Nanobody replacements at the surface of an Nmd3 domain protein

The target is an Nmd3 N-terminal domain-containing protein, and the sequence here may cover just one domain of it.

Target sequence: MTGPKHNEYFEGILQLRNPSNKLIDTAIKEIEKKEDANIAKVKKVANGVDIYISSQRFLRTLGNKLQSQFGGQLITSTKLHTKHRLTSRELYRVNVLFRLPNFKKGDVITYRGDKIKIIAMHKNVLAKDVKTGKKLHLNFKDIK

Starting nanobody: EVQLVESGGGLVQAGGSLRLSCVASGINFGKGSMAWYRQPPGNERDWVATIIKGHTLYADSVKGRFTVSRDNAKNTLYLQMNSLEPEDTATYYCWDINASIWGQGTLVTVSS

In silico complex, binder last:
């Protein structure tokens, strides 16, 4: 157990995009379970929510958990925020973006002109070409 | 046993105001995040506002007109609704995110 942190202190941002109410509620529940994770700010954006979180480690774990539970695009980026002048130690901030797709398991969608059926999704998408039966392993970023 | 009871609904003229209350029993408000939802007649429940660890979020349709607040000593969540419009007509529910429970709802009718 650590002591209290500044209300404005944060080490990263959870960026939820195209979220369902269920996704938002799940993220909130996970944050509340973690007693030493603080929220510095919450911001509604177009088609999403940004949650500024005090713990980088927790933020990364939460991103992976949301992807495992819901399936969707997870993008993690790390940027140098500051450099400690006495030790040259670097302090980083992390952005974890999680985007829900507009499709679900069982849906038939068009991919590169062909119909494919979504079989499973978590980190990546497993699909089957409707015409040929061929299985495809796709990244969320490659599906429109 | 954990229960949420909404109150404060009623009939109001367009442009008017109402304050909804949600009283929790058996729940410690000091840690919980809560939300307001509404269900217009014949439609699904729509998110209205959330309070999480003292931070607030609002749906675009109500931002600037509605204010969510809480009183931990009274275990009560509030929704102050100003500049009401006929499209705000709905049954309003409070939702305890952590306990995953709904209240019974309170009907708000806004007449033109």
């Amino acid at each position: 157990m650590t002591g209290p942190k500044h209300n404005e202190y944060f080490e990263g941002i959870l960026q939820l995009r195209n979220p369902s109410n269920k996704l938002i509620d799940t993220a909130i529940k996970e944050i509340e379970k973690k007693e030493d994770a603080n929220i510095a700010k919450v911001k509604k954006v177009a088609n999403g929510v940004d949650i500024y979180i005090s713990s980088q480690r927790f933020l990364r774990t939460l991103g992976n958990k949301l992807q495992s539970q819901f399936g969707g695009q997870l993008i993690t980026s790390t940027k140098l925020h500051t450099k400690h002048r006495l030790t040259s130690r670097e302090l980083y901030r992390v952005n974890v973006l999680f985007r829900l797709p507009n499709f679900k398991k069982g849906d038939v969608i068009t991919y590169r002109g062909d119909k494919i059926k979504i079989i499973a999704m978590h980190k990546n998408v497993l699909a089957k070409d409707v015409k040929t039966g061929k299985k495809l392993h796709l990244n969320f970023k490659d599906i429109k | 046993e954990v229960q949420l009871v909404e109150s404060g609904g009623g009939l109001v003229q367009a442009g008017g105001s109402l304050r909804l209350s949600c009283v929790a029993s058996g729940i410690n408000f000091g840690k919980g995040s809560m939300a307001w939802y509404r269900q217009p007649p014949g439609n699904e429940r729509d998110w209205v506002a959330t309070i999480i660890k003292g931070h607030t979020l609002y749906a675009d349709s109500v931002k600037g007109r509605f204010t969510v607040s809480r009183d931990n000593a009274k275990n009560t969540l509030y929704l102050q609704m100003n500049s009401l419009e006929p499209e705000d007509t709905a049954t309003y529910y409070c939702w305890d995110i952590n306990a995953s429970i709904w209240g019974q709802g309170t009907l708000v009718t806004v007449s033109s």

The site spans a target helix bearing Asp25, Ile28, Lys29 and Glu32, a loop including Ala37 to Ile39, and a strand carrying Val42 and Lys44. Numbering is sequential along each chain, with no antibody scheme. All structures and binding outcomes here are computed, and none is measured in a laboratory. Each design is built on and compared with the parent sequence, the best one so far.

What's the effect of L57Y on binding to the target?

Prediction: Strongly negative. Leu57, in the binder's CDR2, rests against target Val42, Lys43 and Lys44. With tyrosine there, no reliable binding pose emerges, which suggests that the ring is too bulky for this spot on the strand.

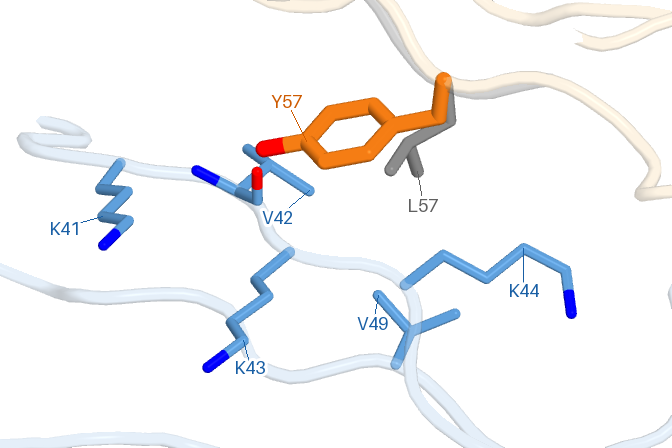
L57Y overlaid on the parent's pose near target Val42, Lys43 and Lys44, with the old side chain gray, the new one orange and target residues blue. Here and below, any dashes link polar atoms that lie close in one sampled model; the text follows the consensus of the predictions, so the two can differ.

Would you expect T50V+L57F+Y58N to loosen this binder's hold on the target?

Prediction: Yes, considerably. CDR2 positions 50 and 58 contribute little contact before or after. Phe57 lies against target Ile39, Lys41 and Val42 in a shifted pose, and binder His55 loses its hydrogen bond to the Ile39 backbone. A ring at 57 may again be responsible, though it is not tested alone here.

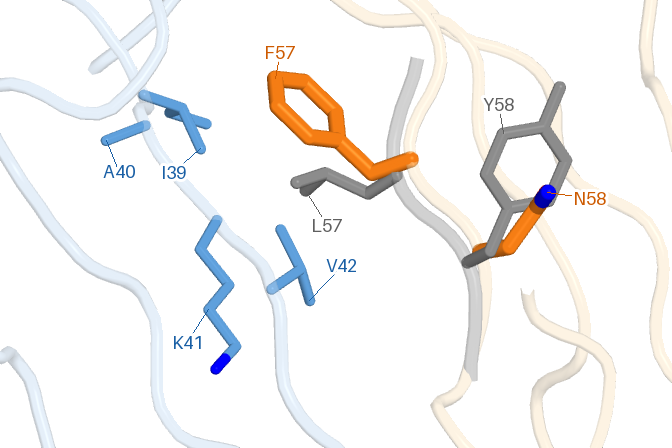
L57F+Y58N near target Ile39 to Val42, with the parent overlaid on the new pose.

Would the I97R variant outcompete the parent sequence for the target?

Prediction: No, plausibly it would lose. CDR3's Ile97 sits against target Asp25 and Ile28. Arginine forms salt bridges with target Asp25 and Glu32 but leaves Ile28, while binder Trp47 parts from target Lys44. The new charge pairs may not repay the lost packing.

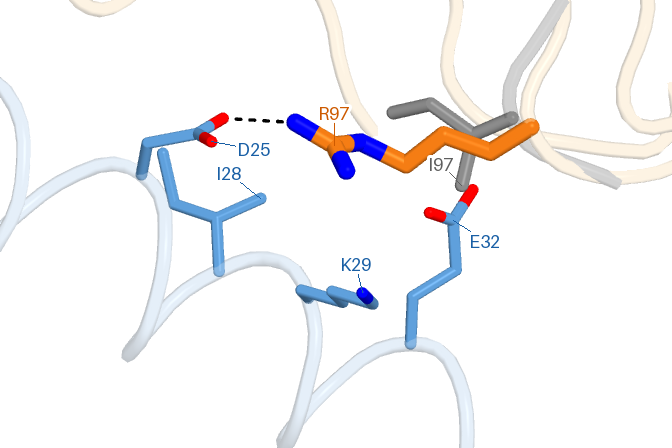
I97R near target Asp25, Ile28 and Glu32, with the parent overlaid on the new pose.

What effect does K31N+S33N have on binding?

Prediction: A strongly negative one. In CDR1, Lys31 only grazes target Glu32, whereas Ser33 hydrogen-bonds to it through both backbone and side chain. The variant has no dependable pose, possibly because asparagine cannot reproduce serine's close fit to the carboxylate.

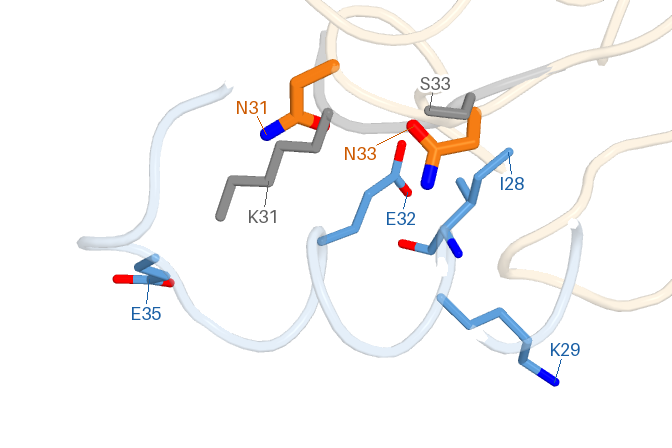
K31N+S33N overlaid on the parent's pose near target Ile28, Lys29 and Glu32.

Would you expect Y58T to loosen the binder's hold?

Prediction: No, the hold is about the same. Either side chain only brushes target Lys44, so this CDR2 position seems peripheral. Some extra packing elsewhere brings no clear benefit, and Tyr58 stays.

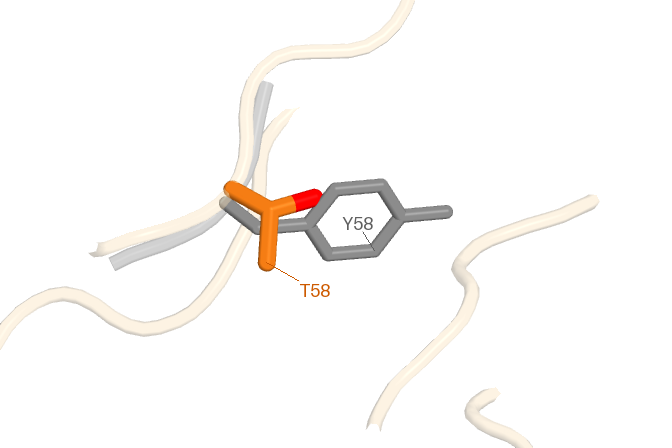
Y58T, with no target residue near enough to draw.

Would L57Y+N98D+S100Y outcompete the parent sequence?

Prediction: No, plausibly it would lose badly. In the parent's CDR3, Ser100 hydrogen-bonds to target Lys29, and Asn98 skims Lys29 and Glu32. The variant cannot be placed with confidence. Since L57Y does that by itself, the result says little about the other replacements.

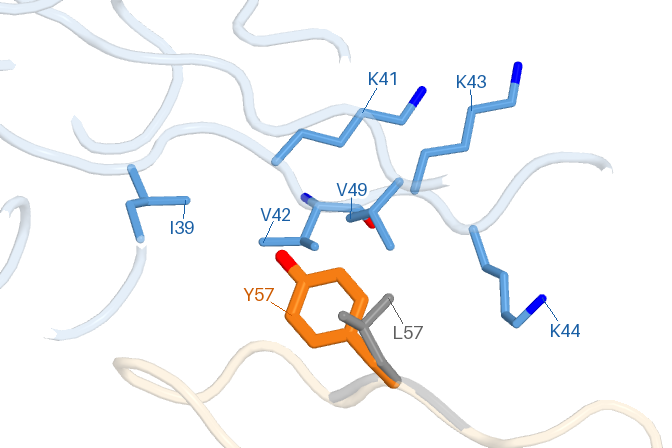
L57Y overlaid on the parent's pose near target Ile39, Val42 and Lys44.

What's the effect of G32P+S33A+I52L on binding?

Prediction: Strongly negative. Alanine removes the hydroxyl that bonds to target Glu32, proline constrains the adjacent CDR1 backbone, and leucine reshapes a CDR2 side chain nestled among target Ile28, Ile39 and Val42. Any of these could explain why no convincing pose remains.

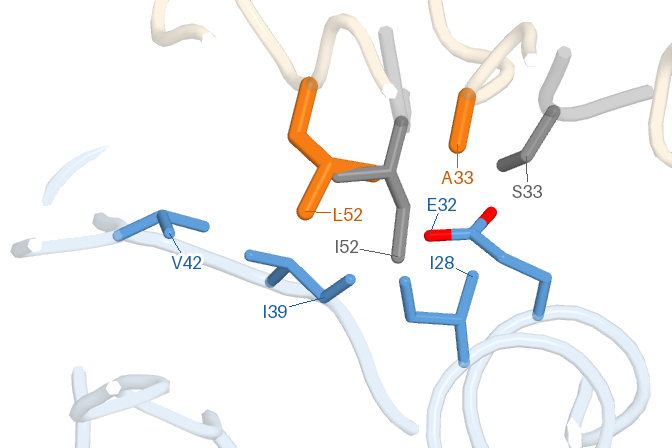
S33A+I52L beside target Ile28, Glu32, Ile39 and Val42.

Would you expect G54R+L57I to loosen the binder's hold?

Prediction: No, it tightens it. Gly54 in CDR2 has no lasting contact, but arginine reaches target Asn7 and hydrogen-bonds to its backbone. Ile57 keeps target Val42 while letting go of Lys43 and Lys44, and binder Ile52 and Lys53 shed some contacts. The added reach may outweigh these losses, though neither replacement is tested alone. Both enter the parent sequence.

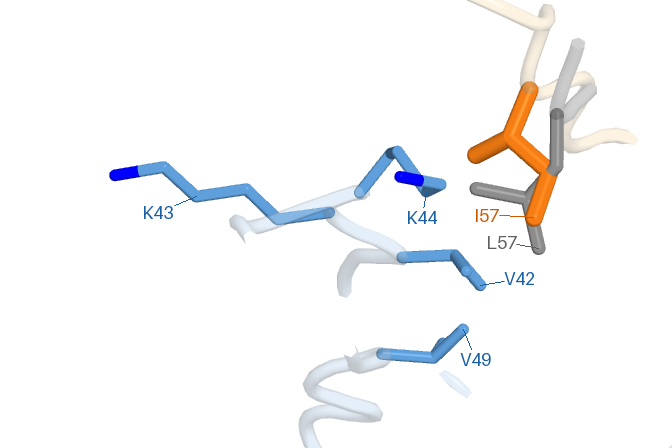
L57I beside target Val42, Lys43, Lys44 and Val49.

Would the S100E variant outcompete this parent sequence?

Prediction: Yes, plausibly it would. The hydrogen bond from binder Ser100 to target Lys29 becomes a salt bridge. Glutamate's negative charge probably suits this basic spot on the helix better than a neutral hydroxyl does. S100E is carried forward.

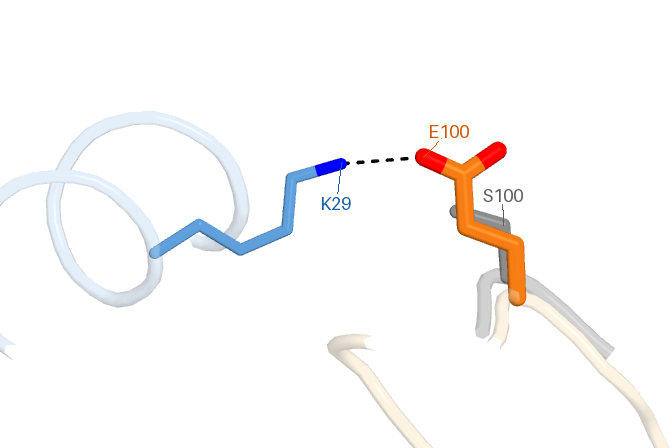
S100E beside target Lys29.

What effect does I52L alone have on binding?

Prediction: A strongly negative one. Binder Ile52 now contacts target Ile28 and Val42, and leucine yields no trustworthy pose. The two side chains match in size and are both hydrophobic, so the position of the branch appears to matter.

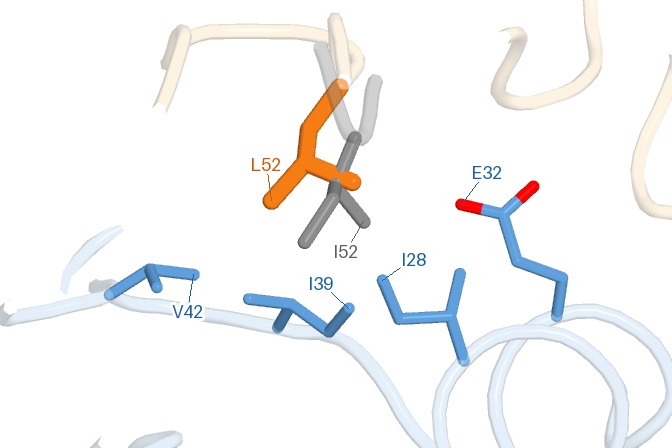
I52L beside target Ile28, Glu32, Ile39 and Val42.

Would you expect T50F+H55M+I97Y to loosen the binder's hold?

Prediction: Yes, greatly. Phe50 gains packing against target Ile24 and Ile28, and Tyr97 hydrogen-bonds to target Asp25. Met55, however, trades histidine's bond to the target Ile39 backbone for contact with Lys41. Hydrogen bonds from the binder's Ser33 backbone, Trp95 and Asn98 to the helix also vanish. The larger rings may be displacing well-aligned polar contacts.

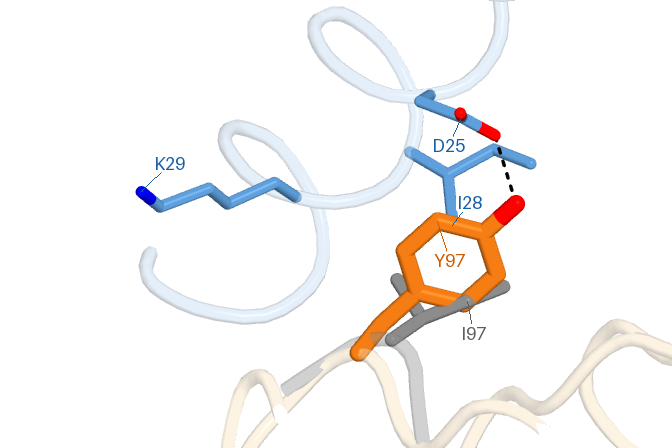
I97Y near target Asp25, Ile28 and Lys29, with the parent overlaid on the new pose.

Would G32Y+S33R+R54H outcompete the parent sequence?

Prediction: No, plausibly it would lose by a wide margin. Binder Arg54 has only glancing contact with target Asn7 in this parent, while Gly32 and Ser33 face target Glu32. No reliable pose emerges. Arginine at 33 complements that glutamate in charge, but the bulkier CDR1 may not fit.

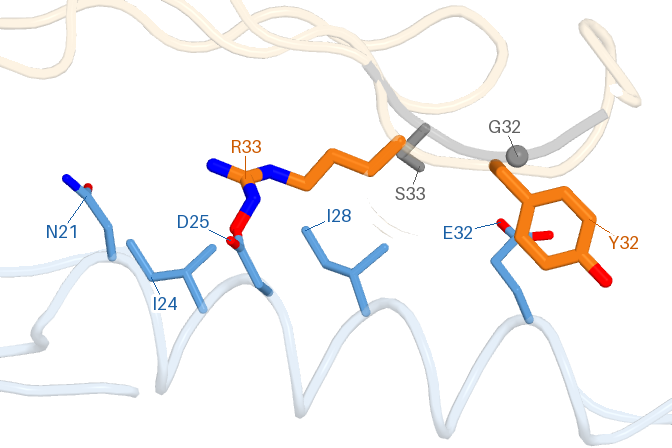
G32Y+S33R beside target Asp25, Ile28 and Glu32.

What's the effect of S33E on binding?

Prediction: Strongly negative. The serine hydroxyl that donates a hydrogen bond to target Glu32 gives way to a longer, negatively charged side chain, and the pose becomes uncertain. Loss of that compact donor is a likely cause, with charge repulsion adding to it.

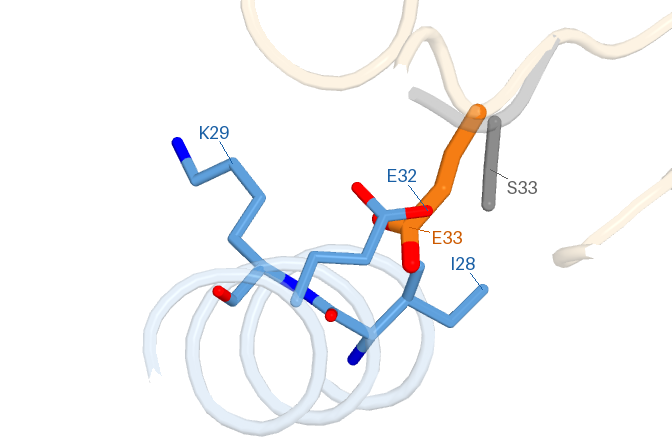
S33E overlaid on the parent's pose near target Ile28, Lys29 and Glu32.

Would you expect N98Y to loosen the binder's hold?

Prediction: Yes, it loosens. In this parent, Asn98 hydrogen-bonds to target Glu32, whereas tyrosine merely grazes target Lys29. The cost seems to come from giving up a bond and getting almost nothing in return.

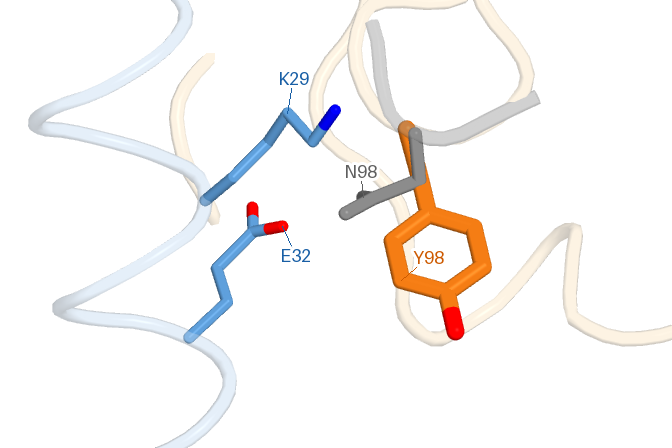
N98Y beside target Lys29 and Glu32.

Would T50K+N98L outcompete the parent sequence?

Prediction: Plausibly not; they look evenly matched. Leu98 also gives up the bond to target Glu32, but leans on Lys29. Where Thr50 hardly reaches target Ile28, lysine contacts Ile24 and forms a salt bridge with Asp25. Gains and losses may cancel, and neither replacement is kept.

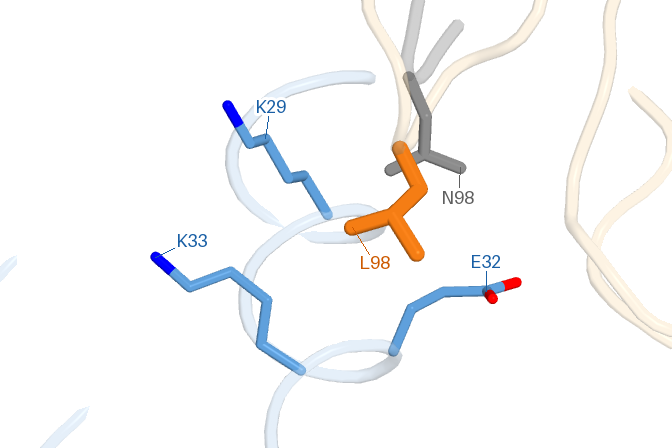
N98L beside target Lys29, Glu32 and Lys33.

What effect does W95F+I97D have on binding?

Prediction: A strongly negative one. Phenylalanine lacks the ring NH through which CDR3's Trp95 bonds to target Asp25. Aspartate at 97 puts a negative charge near that same acid and removes a hydrophobic partner for target Ile28. Either could account for the lack of a credible pose.

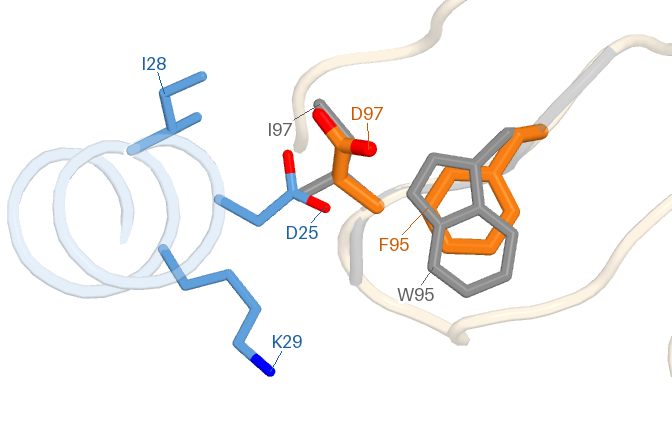
W95F+I97D overlaid on the parent's pose near target Asp25, Ile28 and Lys29.

Would you expect G32K+K53Q+N98A to loosen the binder's hold?

Prediction: No, it tightens it. Binder Lys32 forms a salt bridge with target Glu32, which glycine scarcely meets. Gln53 turns lysine's faint contacts into hydrogen bonds with the backbone of target Ala37 and Ile39. Ala98 drops the bond to target Glu32, but its backbone bonds to Lys29. The credit cannot be divided, and all three are kept.

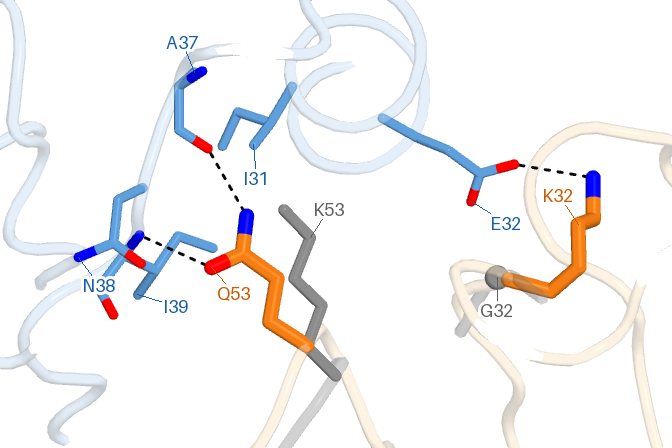
G32K+K53Q beside target Glu32, Ala37, Asn38 and Ile39.

The best design overall carries G32K+K53Q+G54R+L57I+N98A+S100E. It is predicted to bind far better than the starting nanobody, with a confidently modelled interface.

Final sequence: EVQLVESGGGLVQAGGSLRLSCVASGINFGKKSMAWYRQPPGNERDWVATIIQRHTIYADSVKGRFTVSRDNAKNTLYLQMNSLEPEDTATYYCWDIAAEIWGQGTLVTVSS

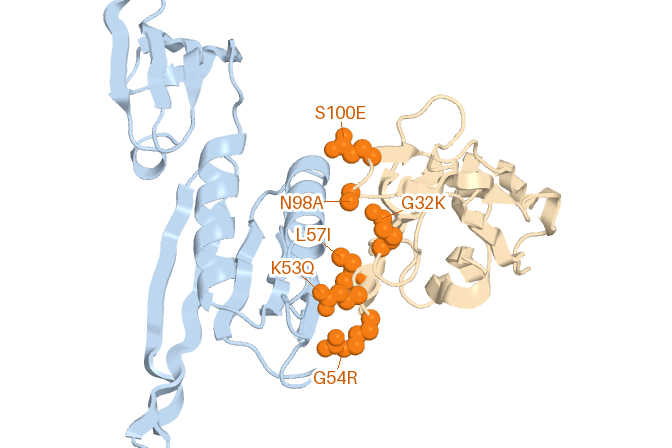
The whole final complex, with the target pale blue, the binder pale orange and side chains that differ from the start as orange spheres.

Along the target helix, the predictions favor matched polar partners: binder Lys32 and a compact Ser33 for Glu32, binder Glu100 for Lys29, and binder Trp95 for Asp25. They favor isoleucine at binder positions 52, 57 and 97 to cover target Ile28, Ile39 and Val42. Binder Gln53, Arg54 and His55 supply hydrogen bonds to the backbone of the target's loops, while framework Trp47 and Asp60 meet target Lys44. Among the retained replacements, only S100E is tested alone.

The predictions disfavor replacing binder Ser33, putting an aromatic ring at 57, exchanging Ile52 even for leucine, and placing a charge at 97 or tyrosine at 98. New contacts appear most useful when they leave the central packing and hydrogen bonds largely in place.